Mutations in a minibinder designed against the enamine deaminase RidA

The target is the enamine deaminase RidA (YjgF/YER057c/UK114 family) from Actinomycetota.

Target sequence: MSRESVDAPGCGHATPIPAASRIGPLLASSVVAPYDVGTREVPADAGEQVANVFRRAGLILAAADAGWADVLRITFFTTGPATRDAIDRVWTEHFPDPESRPARHTQLVTLPAGMEVQCEFLAVLPA

Starting binder sequence: NEEEEERERLRRAAEEIRERIEELQRRLRESESGNEELRVALLARLVWLEKFLEDAEEAIESGNFRFARAMVRLLRRELDSIERLIR

A model of the two together, with the target as the first chain:
Amino acid sequence: MSRESVDAPGCGHATPIPAASRIGPLLASSVVAPYDVGTREVPADAGEQVANVFRRAGLILAAADAGWADVLRITFFTTGPATRDAIDRVWTEHFPDPESRPARHTQLVTLPAGMEVQCEFLAVLPA
Amino acid sequence: NEEEEERERLRRAAEEIRERIEELQRRLRESESGNEELRVALLARLVWLEKFLEDAEEAIESGNFRFARAMVRLLRRELDSIERLIR
């Protein structure tokens, strides 16, 4: 079974990891960081960081020929509870149908200085 | 010139997508549906799709046509999904 690396414009990593990896219908992202698009700058505002994480995730999905409907689970990594309201808001904006949302989990962790949120996601592509 | 033909085809696809977004925004703003929460969420979703359309347009102009095509496919899937929800 061949494993394929997925990369998207503006979503590269400084370390040797792809934006996501895919085997058949299974797609797993690497870390999705809150950088402003095309930069390595992290905005101070947690809401902007959350928006950046979702925007970057969308670019990775597109690069994998996936869509938001293919997302099975998103795990968020946060430095504190203050970002949860921003996550909830952007979450409902991306998944407006309450009967068709991915699984979600949020973990409190230590993140690089300036970052308040990161995520990773799993997707299942249609046959 | 295959490159310029592809760029023009993708520009037309992006224009079509923008028109679909604008029409759905108009329909949702004029809707008297009782599900206000869904209406507000879908309007916000369309604003997000405008942002992704800008990413597609940048890819078109920079010649990254493979990625631009992938973005067009994602956007069309999202728009189809919204249309099904408001039927």

All structures and effects described here come from computational prediction, not measurement, and real binding may differ.

Step 1 changes R to M at position 73, in the binder's third helix, and is predicted to impair binding severely. R73 forms a salt bridge with target D65, whereas the uncharged methionine makes no lasting contact. The lost charge pair is the likely cause, and the starting design remains the template.

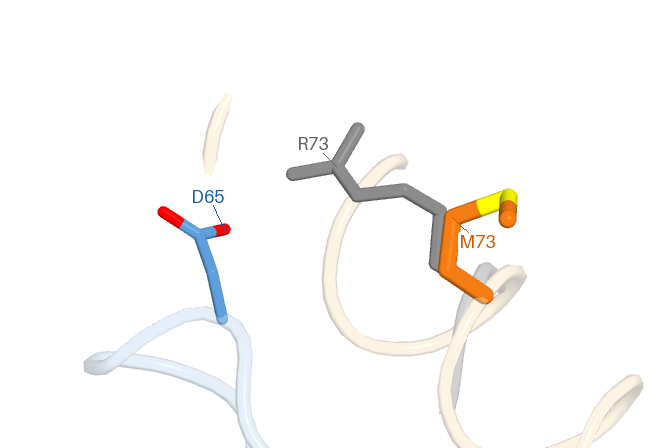
R to M at position 73 beside target D65, with the old side chain in gray, the new one in orange and target residues in blue. The close-ups each come from a single predicted structure, whose polar contacts are dashed; some don't hold up in repeat predictions, and the text doesn't count them.

Step 2, R to Y at position 77, one turn along the same helix, is predicted to impair binding greatly. R77 pairs with target D70, a charge that tyrosine cannot balance. The mutant cannot be placed on the target with confidence, so its contacts are unknown, and it is discarded.

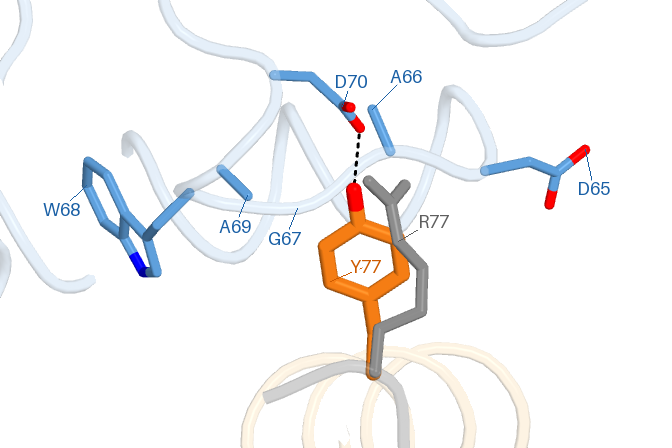
R to Y at position 77, with target D65 to D70.

In step 3, A to L at position 41, in the second helix, is predicted to improve binding. Alanine touches only target P96, while leucine also reaches T92. The larger nonpolar side chain probably covers more of this surface, outweighing a lost contact between binder L74 and target L61. This design becomes the template.

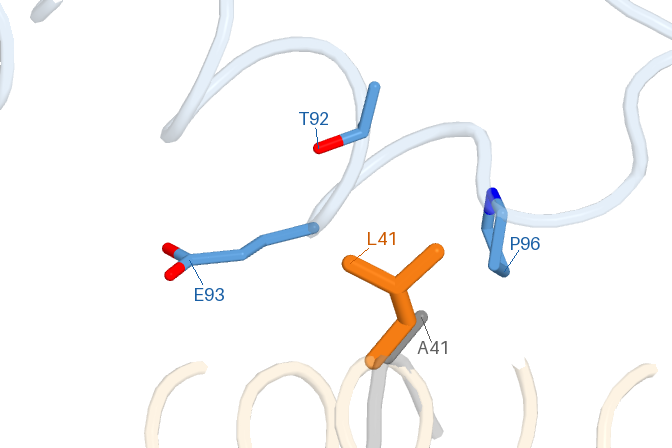
A to L at position 41, with target T92, E93 and P96.

Step 4 changes I to V at position 82, in the third helix, and predicted binding is essentially unchanged. Neither side chain holds a contact with the target. Elsewhere, binder R45 loses its hydrogen bond to target H94 at no evident cost. The template keeps I82.

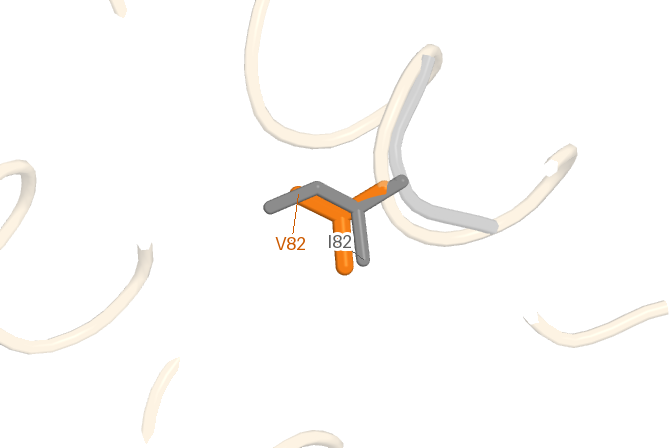
I to V at position 82, with no target residue near enough to draw.

Step 5, F to Y at position 67, in the third helix, is predicted to impair binding sharply. F67 rests on a nonpolar patch of target P9, L59, A62 and A63. Tyrosine trades the packing against L59 for a hydrogen bond to its backbone, and binder F52 gains contact with target W68. A hydroxyl may be costly to accommodate in this patch even with a partner, and F67 stays.

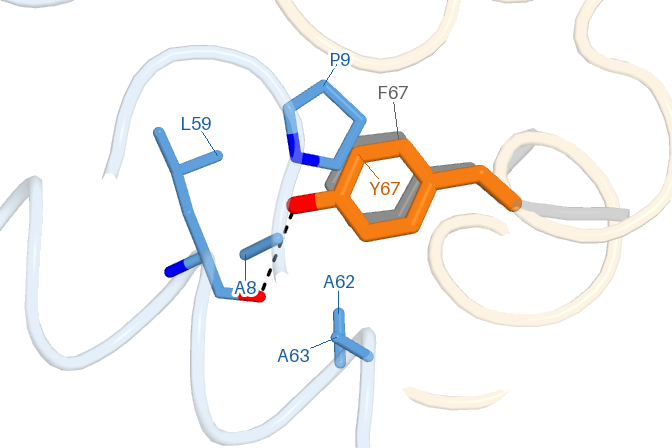
F to Y at position 67, with target P9, L59, A62 and A63.

Step 6 combines D to M at position 55, in the second helix, with L to M at position 74, in the third. The pair is predicted to impair binding severely. M74 touches target A62 and G67, just as leucine does. M55 still lies against target L59 but loses the salt bridge to target R55, which now has the like charge of binder K51 nearby. This repulsion and the missing bridge are plausible causes, though the mutations are not separated. Neither is kept.

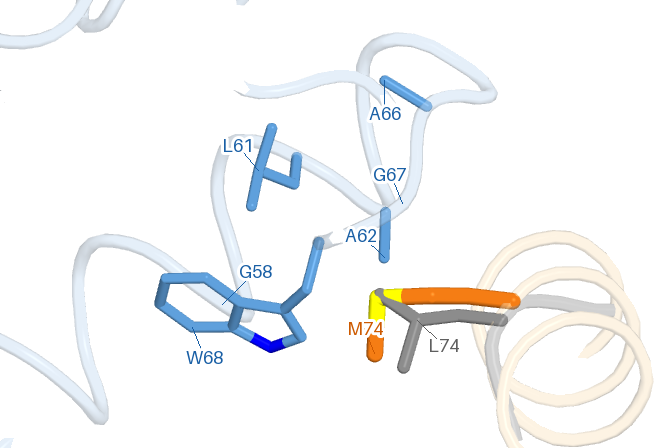
L to M at position 74, with target G58, L61, A62, G67 and W68.

Step 7 pairs L to Y at position 41 with A to R at position 70, in the third helix, and is predicted to impair binding. Tyrosine meets target T92 and P96, as leucine does. Arginine retains alanine's contact with target A62, adds D65 and hydrogen bonds to the backbone of A63. These added contacts do not explain the decline, and the template stands.

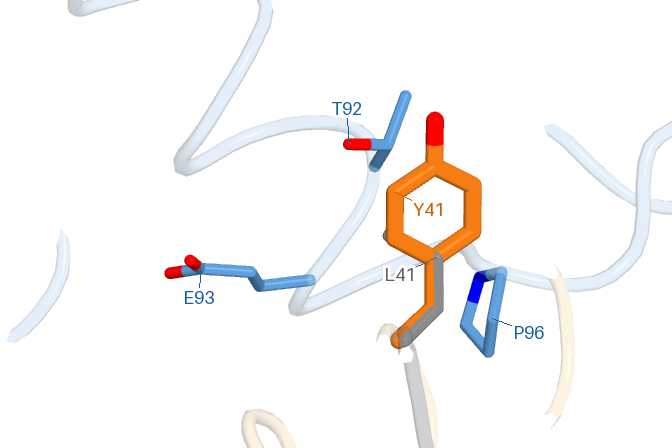
L to Y at position 41, with target T92, E93 and P96.

In step 8, R to E at position 76 has no appreciable effect on predicted binding. Neither residue engages the target from this third-helix site, which presumably explains why even a charge reversal is tolerated. R76 is retained.

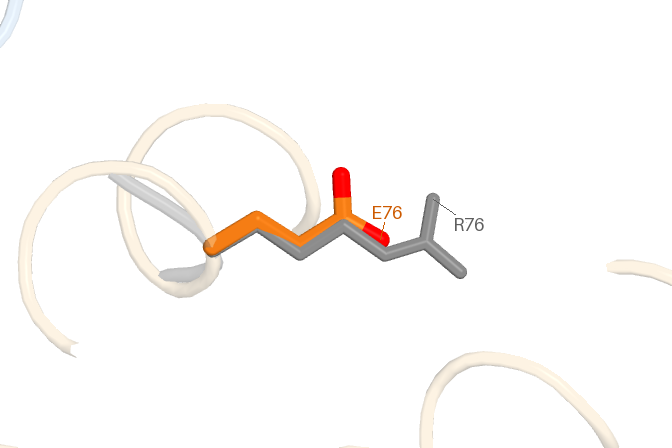
R to E at position 76, with no target residue within drawing range.

Step 9, A to V at position 70, is predicted to impair binding greatly. Valine adds target D65 to the existing contact with A62, but binder M71 loses target A62 and binder W48 loses target R55. A side chain that branches so close to the backbone may wedge the surfaces apart, and A70 stays.

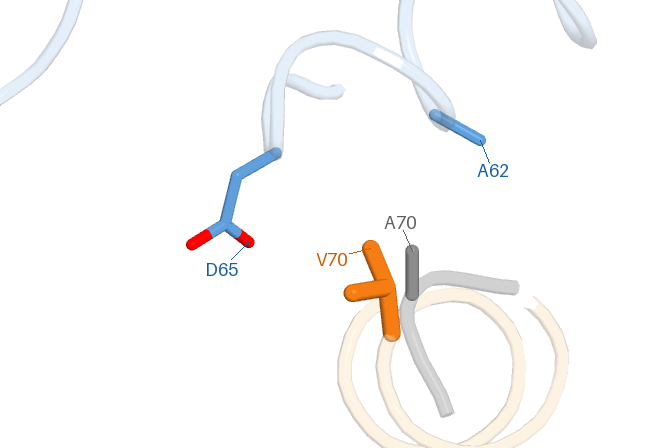
A to V at position 70, with target A62 and D65.

Step 10 introduces L to Y at position 41 and E to Y at position 78, in the third helix, and is predicted to impair binding severely. In the template, E78 lies against target W68 and hydrogen bonds to its backbone. The mutant sits in a different pose, with Y41 leaving target T92 and P96 for A69 and D70, and Y78 moving to A62, D65 and A66. Y41 keeps its place in step 7, which suggests that replacing E78 contributes to the shift. Both mutations are dropped.

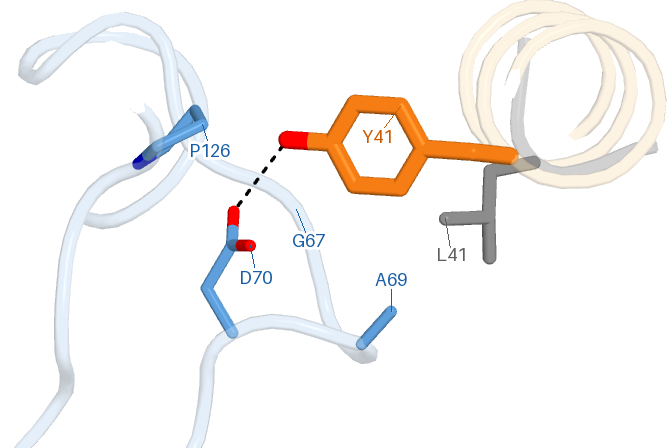
L to Y at position 41, with the old binder overlaid on the new pose and target G67, A69, D70 and P126.

In step 11, F to I at position 67 together with L to R at position 74 is predicted to impair binding drastically. No reliable pose emerges, so the new contacts cannot be read. Isoleucine may cover the nonpolar patch less fully than the ring, and arginine brings a charge to where leucine meets target A62 and G67. Either could be responsible, and neither is adopted.

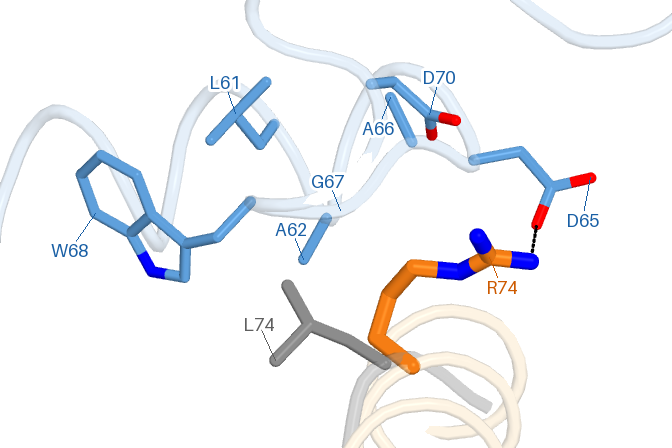
L to R at position 74, with target L61, A62, D65, G67, W68 and D70.

Step 12, M to V at position 71, in the third helix, is predicted to impair binding. Methionine lies against target L59 and A62, whereas valine only grazes A62. It appears too short to fill the site, and M71 stays.

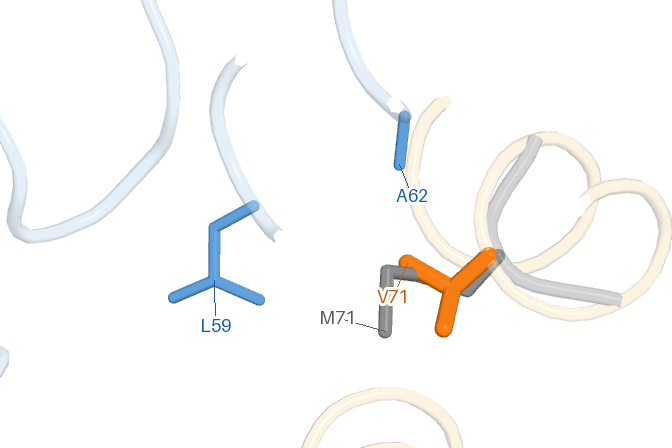
M to V at position 71, with target L59 and A62.

Step 13 makes two mutations in the second helix, A to G at position 44 and F to S at position 52, which together are predicted to impair binding. Glycine retains little of alanine's contact with target E93, and serine loses the ring's contacts with target R55 and G58. Binder L74 regains target L61, but this apparently cannot offset the lost surface. Glycine may also weaken the helix. The template is unchanged.

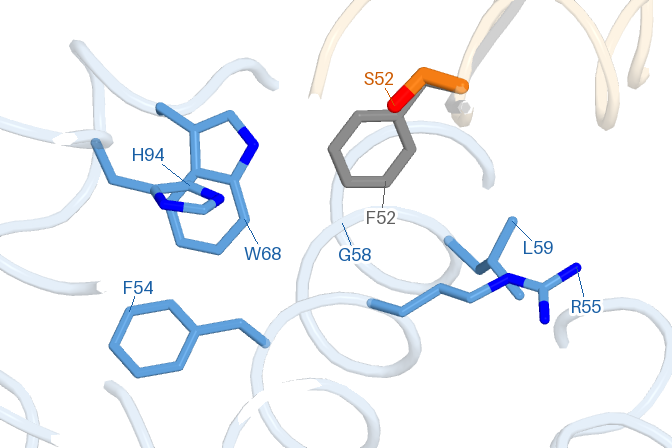
F to S at position 52, with target F54, R55, G58 and L59.

Step 14 changes A to S at position 70, and predicted binding stays about level. Serine keeps the contact with target A62 and hydrogen bonds to both its backbone and target D65. The small side chain seems to fit, but the new bonds may only replace those made to water. The template keeps alanine.

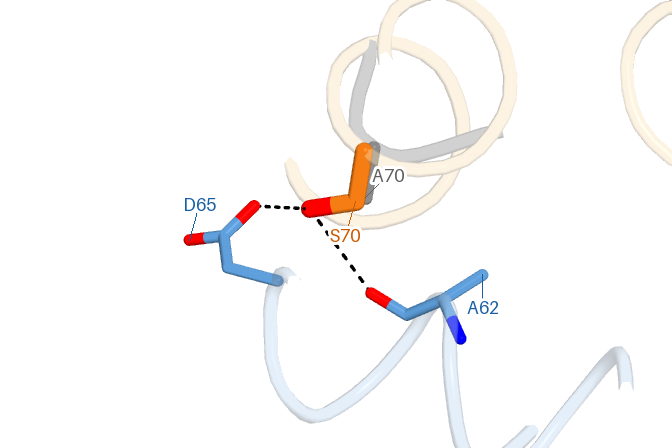
A to S at position 70, with target A62 and D65.

Step 15, L to F at position 41 with E to D at position 78, is predicted to impair binding sharply. Phenylalanine preserves the contacts with target T92 and P96. Aspartate, one carbon shorter than glutamate, loses the backbone hydrogen bond and hardly reaches target W68. Reach at position 78 is the likelier problem, although the ring may share the blame. Neither mutation is kept.

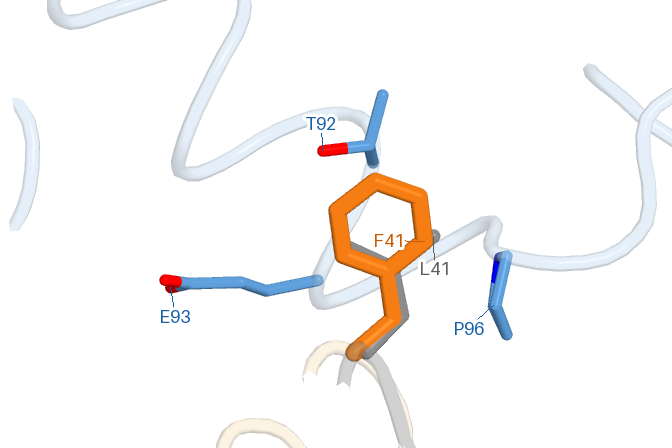
L to F at position 41, with target T92, E93 and P96.

Step 16 combines F to I at position 52 with A to G at position 70 and is predicted to impair binding greatly. Isoleucine, though nonpolar, loses the ring's contacts with target R55 and G58. Glycine only brushes target A62 and D65, and binder M71 loses target L59. Packing thins on both helices, so either mutation may contribute, and both are discarded.

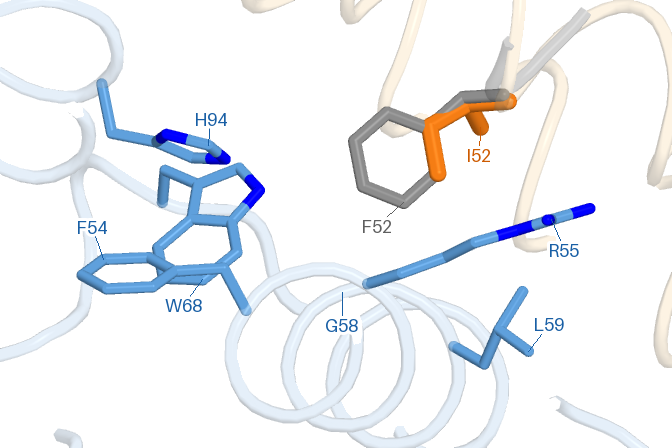
F to I at position 52, with target F54, R55, G58 and L59.

In step 17, M to L at position 71 leaves predicted binding much the same. Leucine gives up target L59 but, unlike valine, stays firmly against A62, suggesting that this contact matters more. The hydrogen bond from binder R45 to target H94 also lapses. M71 is retained.

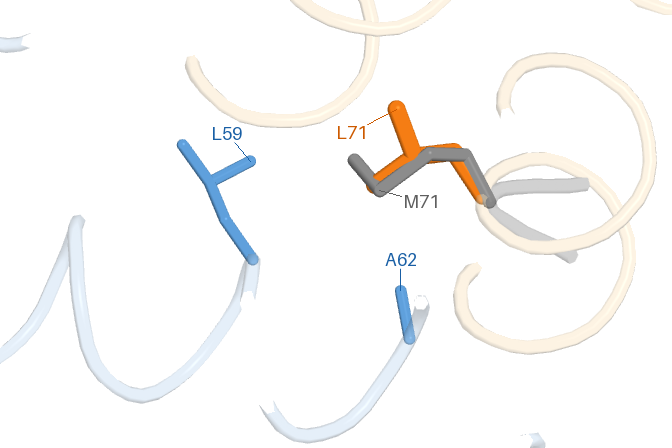
M to L at position 71, with target L59 and A62.

Step 18 pairs A to V at position 59, in the second helix, with L to M at position 74, and is predicted to improve binding. Binder position 59 makes no stable target contact before or after. M74 extends leucine's contacts with target A62 and G67 to include G58, L61 and W68, and binder F52 gains target L59. Meanwhile, binder W48 loses target F54 and R55, and binder R45 loses its hydrogen bond to target H94. The flexible methionine plausibly fills its hollow better, but it gains no such contacts in step 6, so V59 may help indirectly and neither can be credited alone. Both are carried forward.

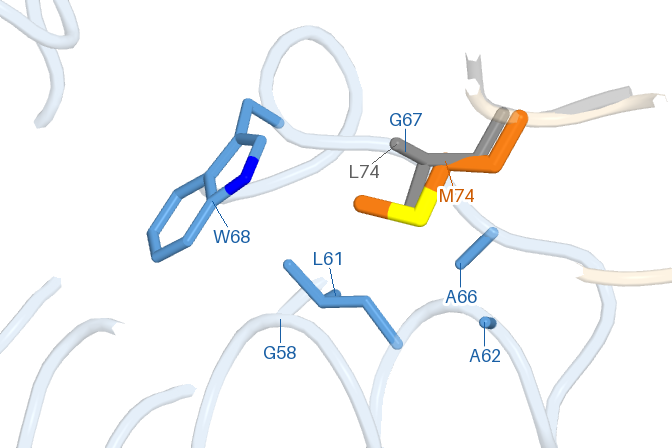
L to M at position 74, with target G58, L61, A62, G67 and W68.

The best design overall carries A to L at position 41, A to V at position 59 and L to M at position 74. It has a confidently modelled interface and is predicted to bind better than the starting design.

Final binder sequence: NEEEEERERLRRAAEEIRERIEELQRRLRESESGNEELRVLLLARLVWLEKFLEDAEEVIESGNFRFARAMVRMLRRELDSIERLIR

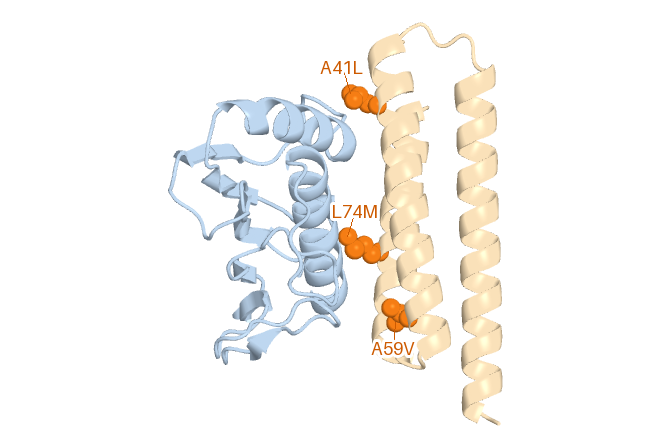
The final complex, with the target in pale blue, the binder in pale orange and the side chains that differ from the start as orange spheres.

For this target, the predictions favor close nonpolar packing bordered by matched charges. On the binder's second helix, they favor leucine at 41 against target T92 and P96 and, judging only from paired mutations, phenylalanine at 52 and an acid at 55 facing target R55. Binder L38, L42, R45, W48 and L85 also lie in the interface but are never varied. On the third helix, they favor phenylalanine at 67, alanine or serine at 70, methionine or leucine at 71, and methionine at 74 together with valine at 59 on the neighboring helix. Arginines at 73 and 77 match target D65 and D70, and glutamate at 78 appears to have the length to reach the backbone of target W68.

The predictions argue against removing these charges, adding a hydroxyl at 67, placing valine at 70 or 71, and trimming interface residues to glycine. Extra hydrogen bonds bring no predicted gain in themselves, and the mutations tried at positions 76 and 82, away from the target, make little difference.